# Changing a nanobody against 1-phosphofructokinase

The target was 1-phosphofructokinase from Bacilli.

Target sequence: MIYTLTLNPSVDYIIEADEIQLGSLNRSSKETKLPGGKGINVSRVLRSLGVESKATGFIGGFTGKYVEEFLNQEGVQTRFVNVEGDTRINVKLKAGTETEINAAALKSQNWQ

Starting nanobody (both chains numbered sequentially): QVQLQESGGGLVQAGGSLRLSCAASGSTSSIDAMGWYRQAPGKQRELVAVILDDLTDYADSVKGRFTISRDNAKNTVYLQMDSLRPEDTAVYYCNAARLGYRIEQYWGQGTQVTVSS

Predicted structure:
């Protein structure tokens, strides 16, 4: 049994737009939400290859629930520890060029 | 788009060795995992070996006899097959997986391995 570990999972919120004007209202053309984190990504790839694994790590709040439910719907087994706070949201903006805005990870003291 | 080309198959006596190669071309920088599957006549395709970064995994039937490896500079994955048995006779398929919103998989045409007793 392979166990993957993601200490700081995320919800990756991918926003597509033609152009962004700072300081103004902008509208996206497409939004996509996925779970993020290297261990989570490994478990998703292993599942697609028919290799069993368990995704582990720390999640919290409604965003953490989204991560776990997403993985379960793909058939990835999960054993996350629930902690205080919300699993971070990372924004990836695709508007000609790609810009990433990463939220702060849950602090390690929340794991206690 | 990723294209996979297998080579190194052939006829070998039981106890012998073969080395399969799978060269990837196209959009190869985004490949997350590569592996080998095999299909014997009248049987379902089965996983033989997979490599993802430093992680490797094998089917129980080939552990200790087969070794998967990857040369990232050549975008090539290898399957070293030692102590071959007649039951290893199959078409061997290379596979590559790309992580995106959905997992994308790519397959080679296959290479025949025949092990005579």
């Amino acid at each position: 049994m392979i166990y993957t570990l993601t200490l700081n999972p995320s919800v990756d919120y991918i926003i597509e737009a033609d152009e962004i004007q700072l300081g103004s209202l902008n509208r996206s053309s497409k939004e996509t939400k996925l779970p993020g984190g290297k261990g989570i990504n490994v478990s998703r790839v292993l599942r697609s290859l028919g290799v069993e694994s368990k995704a582990t790590g720390f999640i919290g709040g409604f965003t953490g629930k989204y991560v776990e439910e997403f993985l379960n719907q793909e058939g990835v087994q999960t054993r996350f520890v629930n902690v205080e706070g919300d699993t971070r949201i990372n924004v990836k903006l695709k508007a000609g060029t790609e810009t990433e805005i990463n939220a702060a990870a849950l602090k390690s003291q929340n794991w206690q | 788009q990723v294209q996979l080309q297998e080579s190194g198959g052939g006829l070998v006596q039981a106890g012998g060795s073969l080395r399969l190669s799978c060269a990837a071309s196209g959009s190869t920088s985004s490949i997350d995992a590569m592996g080998w599957y095999r299909q014997a006549p009248g049987k379902q395709r089965e996983l033989v070996a997979v490599i993802l970064d430093d992680l490797t995994d094998y089917a129980d039937s080939v552990k200790g006899r087969f070794t998967i490896s990857r040369d990232n500079a050549k975008n090539t994955v290898y399957l070293q097959m030692d102590s071959l048995r007649p039951e290893d006779t199959a078409v061997y398929y290379c596979n590559a997986a790309r992580l995106g919103y959905r997992i994308e998989q790519y397959w080679g045409q296959g290479t025949q391995v025949t092990v005579s007793s």

All structures and binding outcomes here were computed rather than measured.

## Y101Q

The binder's Y101, in CDR3, lay against target T32 and L34 and made a backbone hydrogen bond to target R44. Once Y101Q was made, the predicted interaction was undermined. Glutamine still reached T32 and L34, but the backbone bond disappeared, as did the salt bridge from binder D53 to target K38. These losses probably outweighed the contacts gained elsewhere.

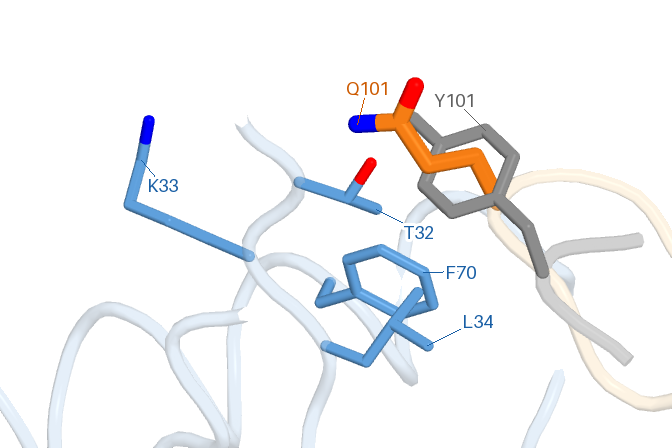
Y101Q beside target T32 and L34, with the old side chain gray, the new one orange and target residues blue. The close-ups each come from a single predicted structure, whose polar contacts are dashed; the text goes by what most predictions agree on, which may be fewer bonds.

## A33L

The binder's A33, in CDR1, only grazed target V45 and L49. In predicted binding, A33L stood below the running best. Leucine reached target V42, but the pose shifted, and binder L52 lost V42 while binder Y37 lost its hydrogen bond to target L49. The larger side chain apparently displaced useful contacts.

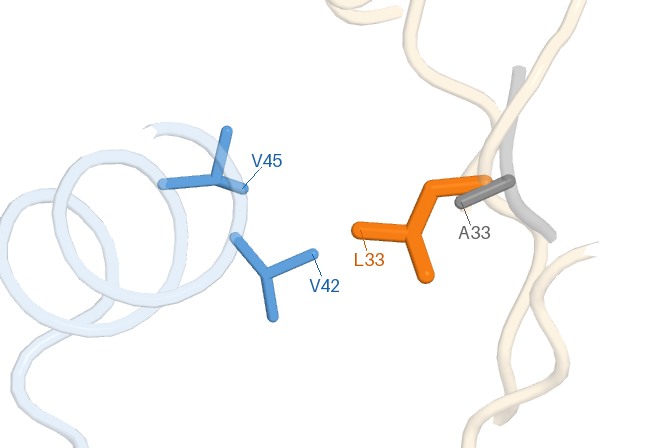
A33L near target V42 and V45, with the old binder laid onto the new pose.

## G100R

The binder's G100, in CDR3, made slight contact with target R44. With G100R in place, the modelled target was engaged better than by the running best, and the change was kept. Arginine found no stable partner, but binder D32 met target V45, and binder Y101 exchanged its bond to R44 for contacts with target I14 and K94. Replacing flexible glycine may have favored a different loop shape.

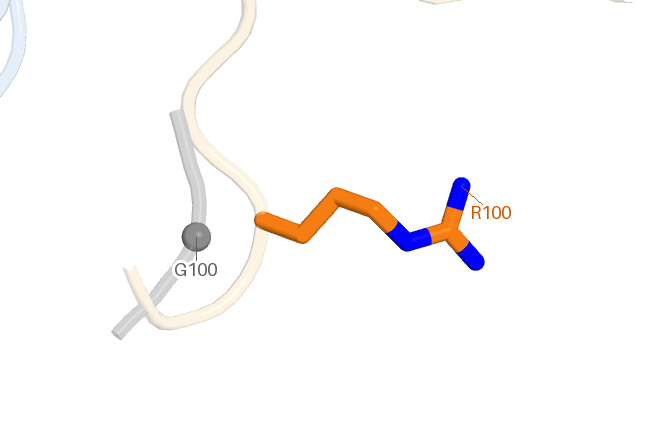
G100R, with no target residue close enough to draw.

## A97F

The binder's A97, in CDR3, sat at the fringe of target V45, S48 and L49. The binder with A97F was predicted to underperform the running best by a wide margin. It could not be placed reliably on the target, perhaps because a phenyl ring could not fit so near the helix.

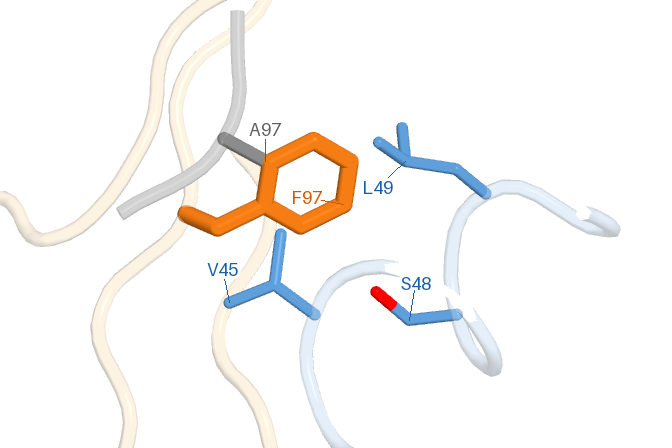
A97F with target V45, S48 and L49.

## L99Y

The binder's L99, in CDR3, rested against target N41, R44 and V45. Introducing L99Y sharply decreased predicted affinity. Tyrosine touched K38, N41 and V45, while binder D32, V50 and I103 lost their contacts with target V45, L49 and S48, respectively. The long, rigid side chain probably disturbed the fit along the helix.

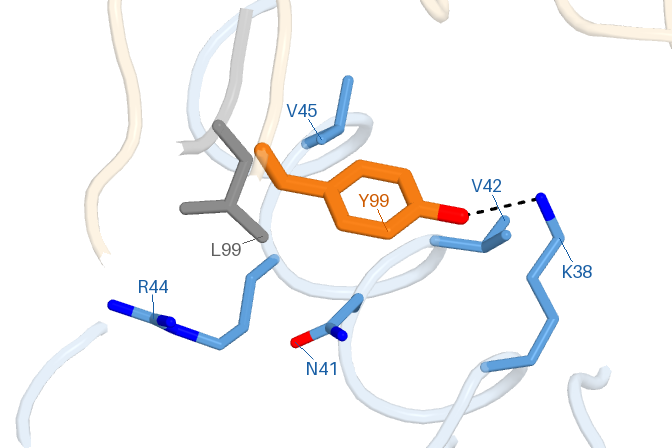
L99Y with target K38, N41, R44 and V45.

## L99W

This mutant put tryptophan in place of the same leucine, against target N41, R44 and V45. Once L99W was made, the predicted interaction was severely undermined. No dependable pose emerged, suggesting that a hydrophobic side chain also needed the proper size and shape here.

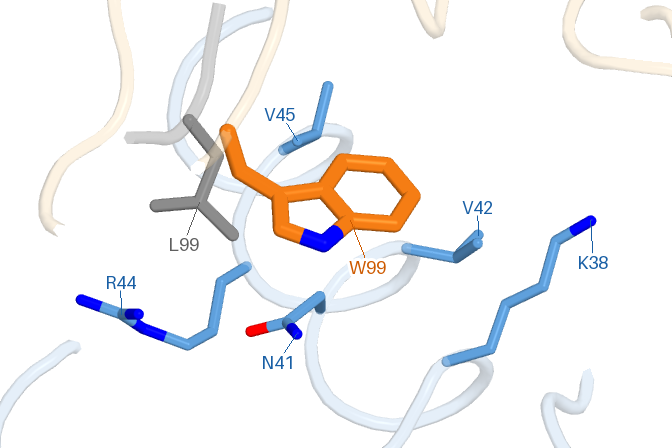
L99W with target K38, N41, R44 and V45.

## D32N

The binder's D32, in CDR1, touched target V45. In predicted binding, D32N stood about level with the running best and was not adopted. Asparagine, similar in size but neutral, kept the contact, so the charge seemed unimportant.

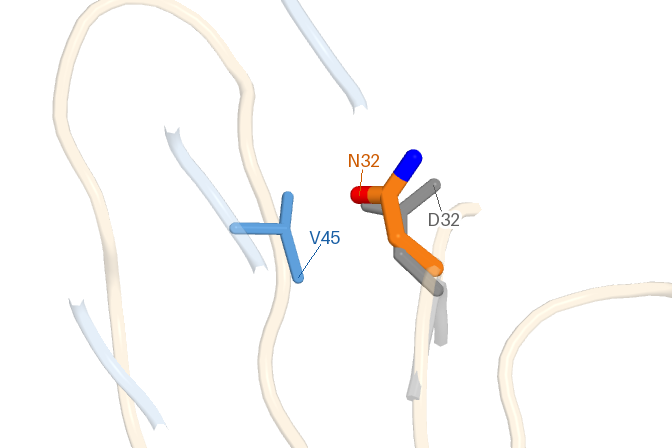
D32N beside target V45.

## I103V

The binder's I103, in CDR3, lay against target V45 and S48. With I103V in place, the target was predicted to be engaged better, and this mutant became the running best. Valine kept both partners, and binder Y101 regained its backbone bond to target R44, although binder L99 lost touch with R44. Removing a carbon may have let the loop settle more comfortably while preserving a nonpolar surface.

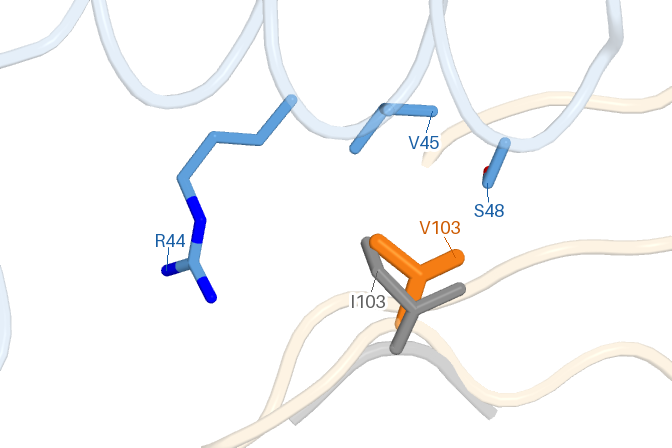
I103V with target R44, V45 and S48.

## L99G

The binder's L99 now contacted target N41 and V45. The binder with L99G fell far short of the running best in predicted binding. Glycine scarcely reached the helix, and binder R100 came near the like-charged target K92. Lost packing and a looser loop were plausible causes. Together with the aromatic mutants, this suggested a site suited to leucine's intermediate size.

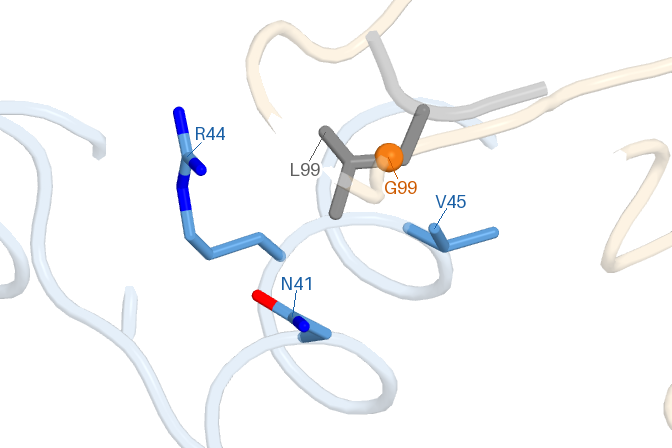
L99G with target N41, R44 and V45.

## Q105H

The binder's Q105, in CDR3, hydrogen-bonded to the backbone of target S48. Introducing Q105H increased predicted affinity, and the change was carried forward. Histidine kept that bond, added another to S48, and nestled against S48 and L49. Binder V50 also reached target V51, while binder Y101 lost its bond to target K94. A compact ring able both to pack and to hydrogen-bond probably suited this serine and leucine pair.

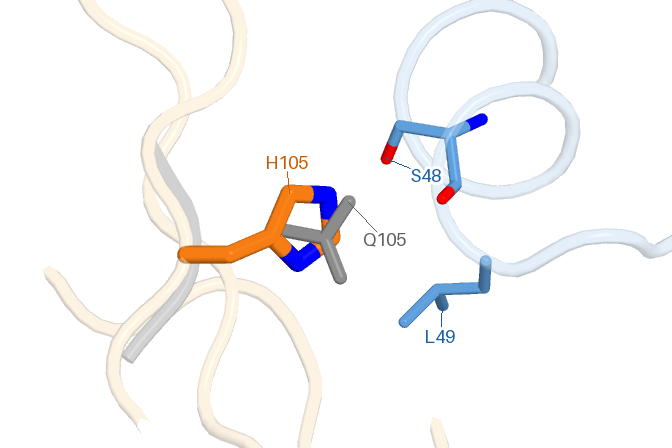
Q105H with target S48 and L49.

## V103N

The binder's V103 covered target V45 and S48. Once V103N was made, the predicted interaction was greatly weakened. The pose became uncertain. Asparagine is close to valine in size, so the likely cost was placing a polar amide against nonpolar V45.

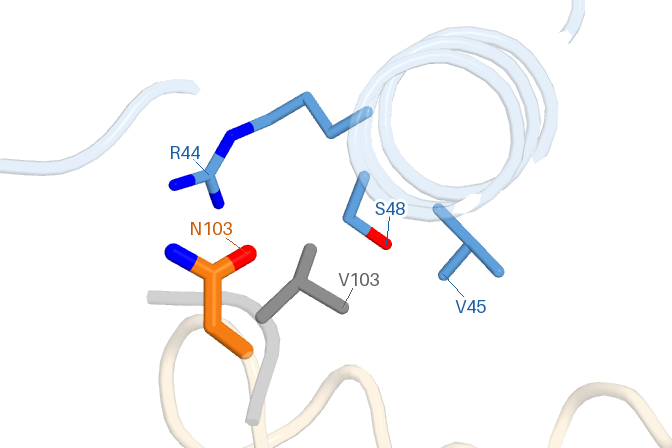
V103N with target R44, V45 and S48.

## Y101T

The binder's Y101 again touched target T32 and L34, with its backbone bonded to target R44. In predicted binding, Y101T roughly matched the running best and was not retained. Threonine gave up the packing but kept the bond. The ring therefore seemed dispensable, and the earlier glutamine mutant may have suffered more from losing polar interactions.

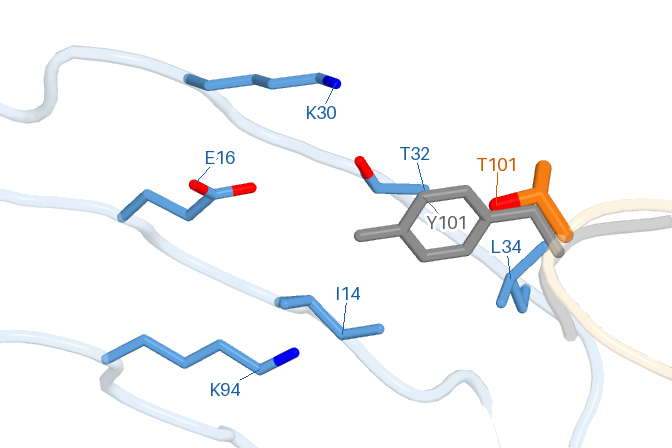
Y101T with target T32, L34 and K94.

## H105Y

The binder's H105 hydrogen-bonded to target S48 and lay against S48 and L49. With H105Y in place, the modelled target was engaged far worse than by the running best. Tyrosine kept the bond to the S48 backbone but lost the additional bond and the L49 contact. Binder V50, L52 and V103 also lost target V51, L46 and V45, respectively, suggesting that the larger ring unseated the surrounding interface.

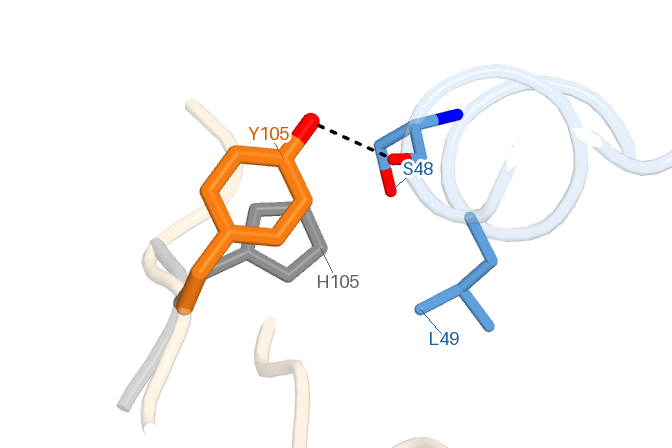
H105Y with target S48 and L49.

## T56S

The binder's T56, in CDR2, had no lasting contact with the target. The binder with T56S was predicted to match the running best, which remained unchanged. Serine also had no partner, so the missing methyl group probably mattered little.

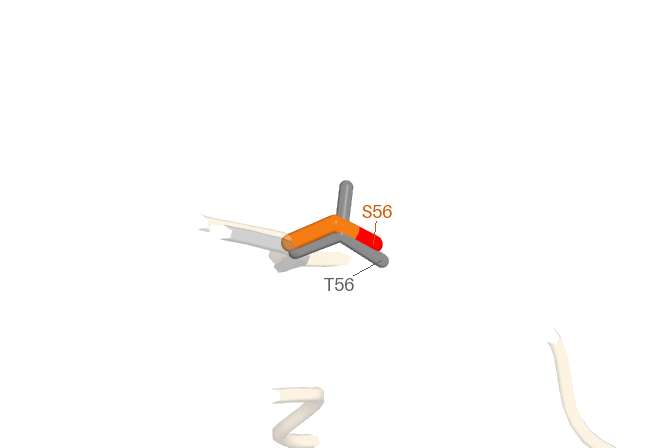
T56S, with no target residue near enough to show.

## N95Q

The binder's N95, at the base of CDR3, brushed target L49. Introducing N95Q decreased predicted affinity. Glutamine likewise only brushed L49, but binder H105 lost that leucine and binder V50 lost target V51. The extra length may have crowded these neighbors.

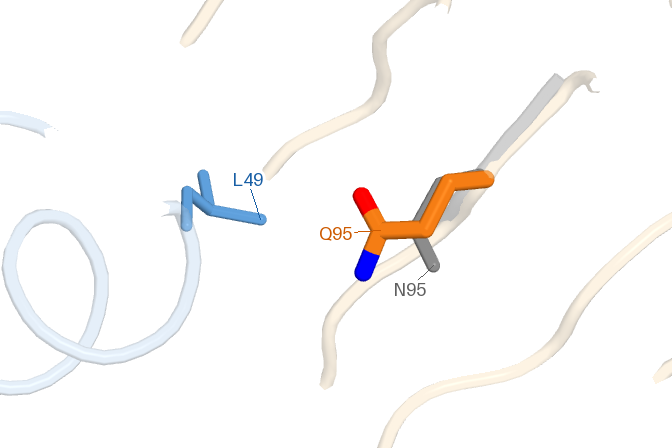
N95Q beside target L49.

## R102L

The binder's R102, in CDR3, had only marginal contact with target R44. Once R102L was made, the predicted interaction was about preserved, and the running best stayed. Leucine merely skimmed target R44 and E74, suggesting a peripheral position where charge counted for little.

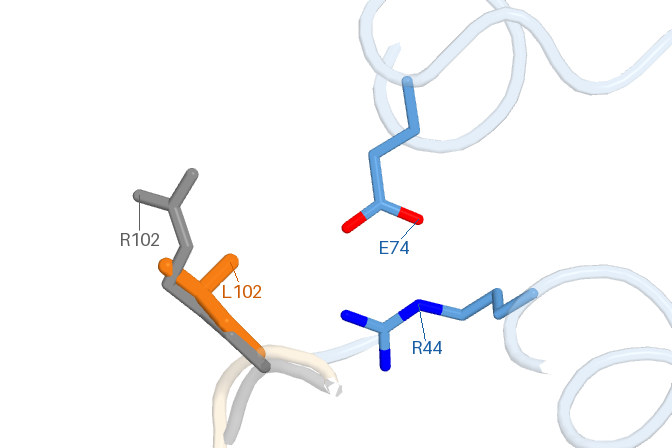
R102L with target R44 and E74.

## Y101F

The binder's Y101 still lay against target T32 and L34 and bonded through its backbone to target R44. In predicted binding, Y101F stood about even with the running best and was not kept. Phenylalanine preserved these contacts, so tyrosine's hydroxyl appeared unnecessary.

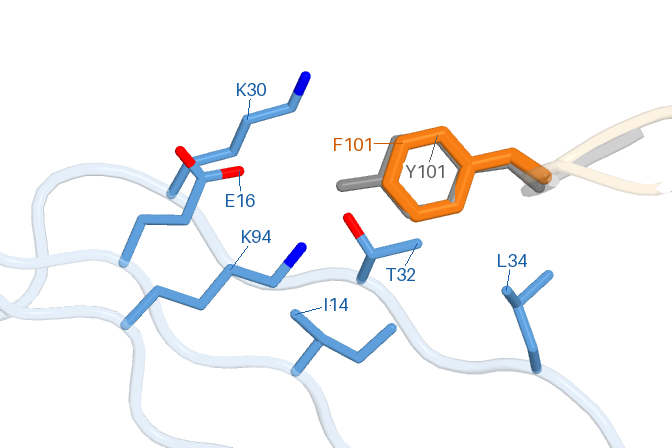
Y101F with target T32, L34 and K94.

## The final design

The best design overall carried G100R + I103V + Q105H. It was predicted to bind far better than the starting nanobody, with a confidently modelled interface.

Final sequence: QVQLQESGGGLVQAGGSLRLSCAASGSTSSIDAMGWYRQAPGKQRELVAVILDDLTDYADSVKGRFTISRDNAKNTVYLQMDSLRPEDTAVYYCNAARLRYRVEHYWGQGTQVTVSS

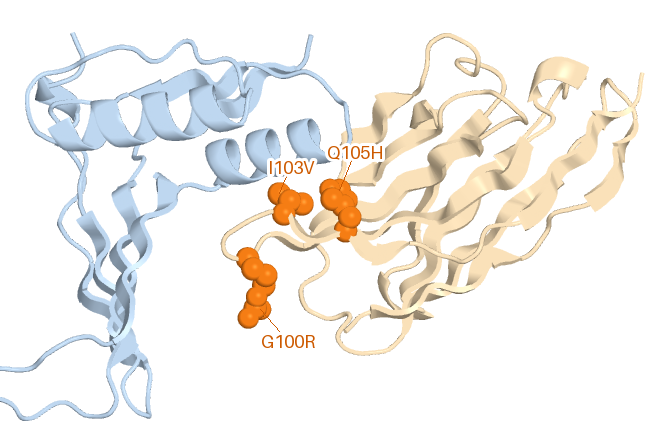
The final complex, with the target pale blue, the binder pale orange and side chains differing from the start as orange spheres.

## What the target wants from a binder

The predictions favored a close fit along the target helix from K38 to L49. At binder position 99, they preferred leucine against target N41 and V45 to either glycine or large aromatics. Position 103 favored a nonpolar side chain against target V45 and S48, with valine ahead of isoleucine and asparagine far behind. At 105, histidine served target S48 and L49 better than glutamine or tyrosine.

Arginine was favored over glycine at binder position 100, apparently indirectly. At 101, tyrosine, phenylalanine and threonine fared alike and all kept the backbone bond to target R44, whereas glutamine lost it and fared worse. Binder positions 32, 56 and 102 tolerated the changes tried.

The binder's V50, L52 and L55 supplied further hydrophobic contacts, D53 paired with target K38, and framework Y37 bonded to the backbone of target L49, though none was changed to test its role. Finally, the predictions argued against enlarging binder A33, N95 or A97: slight contact with the target did not mean there was room to fill.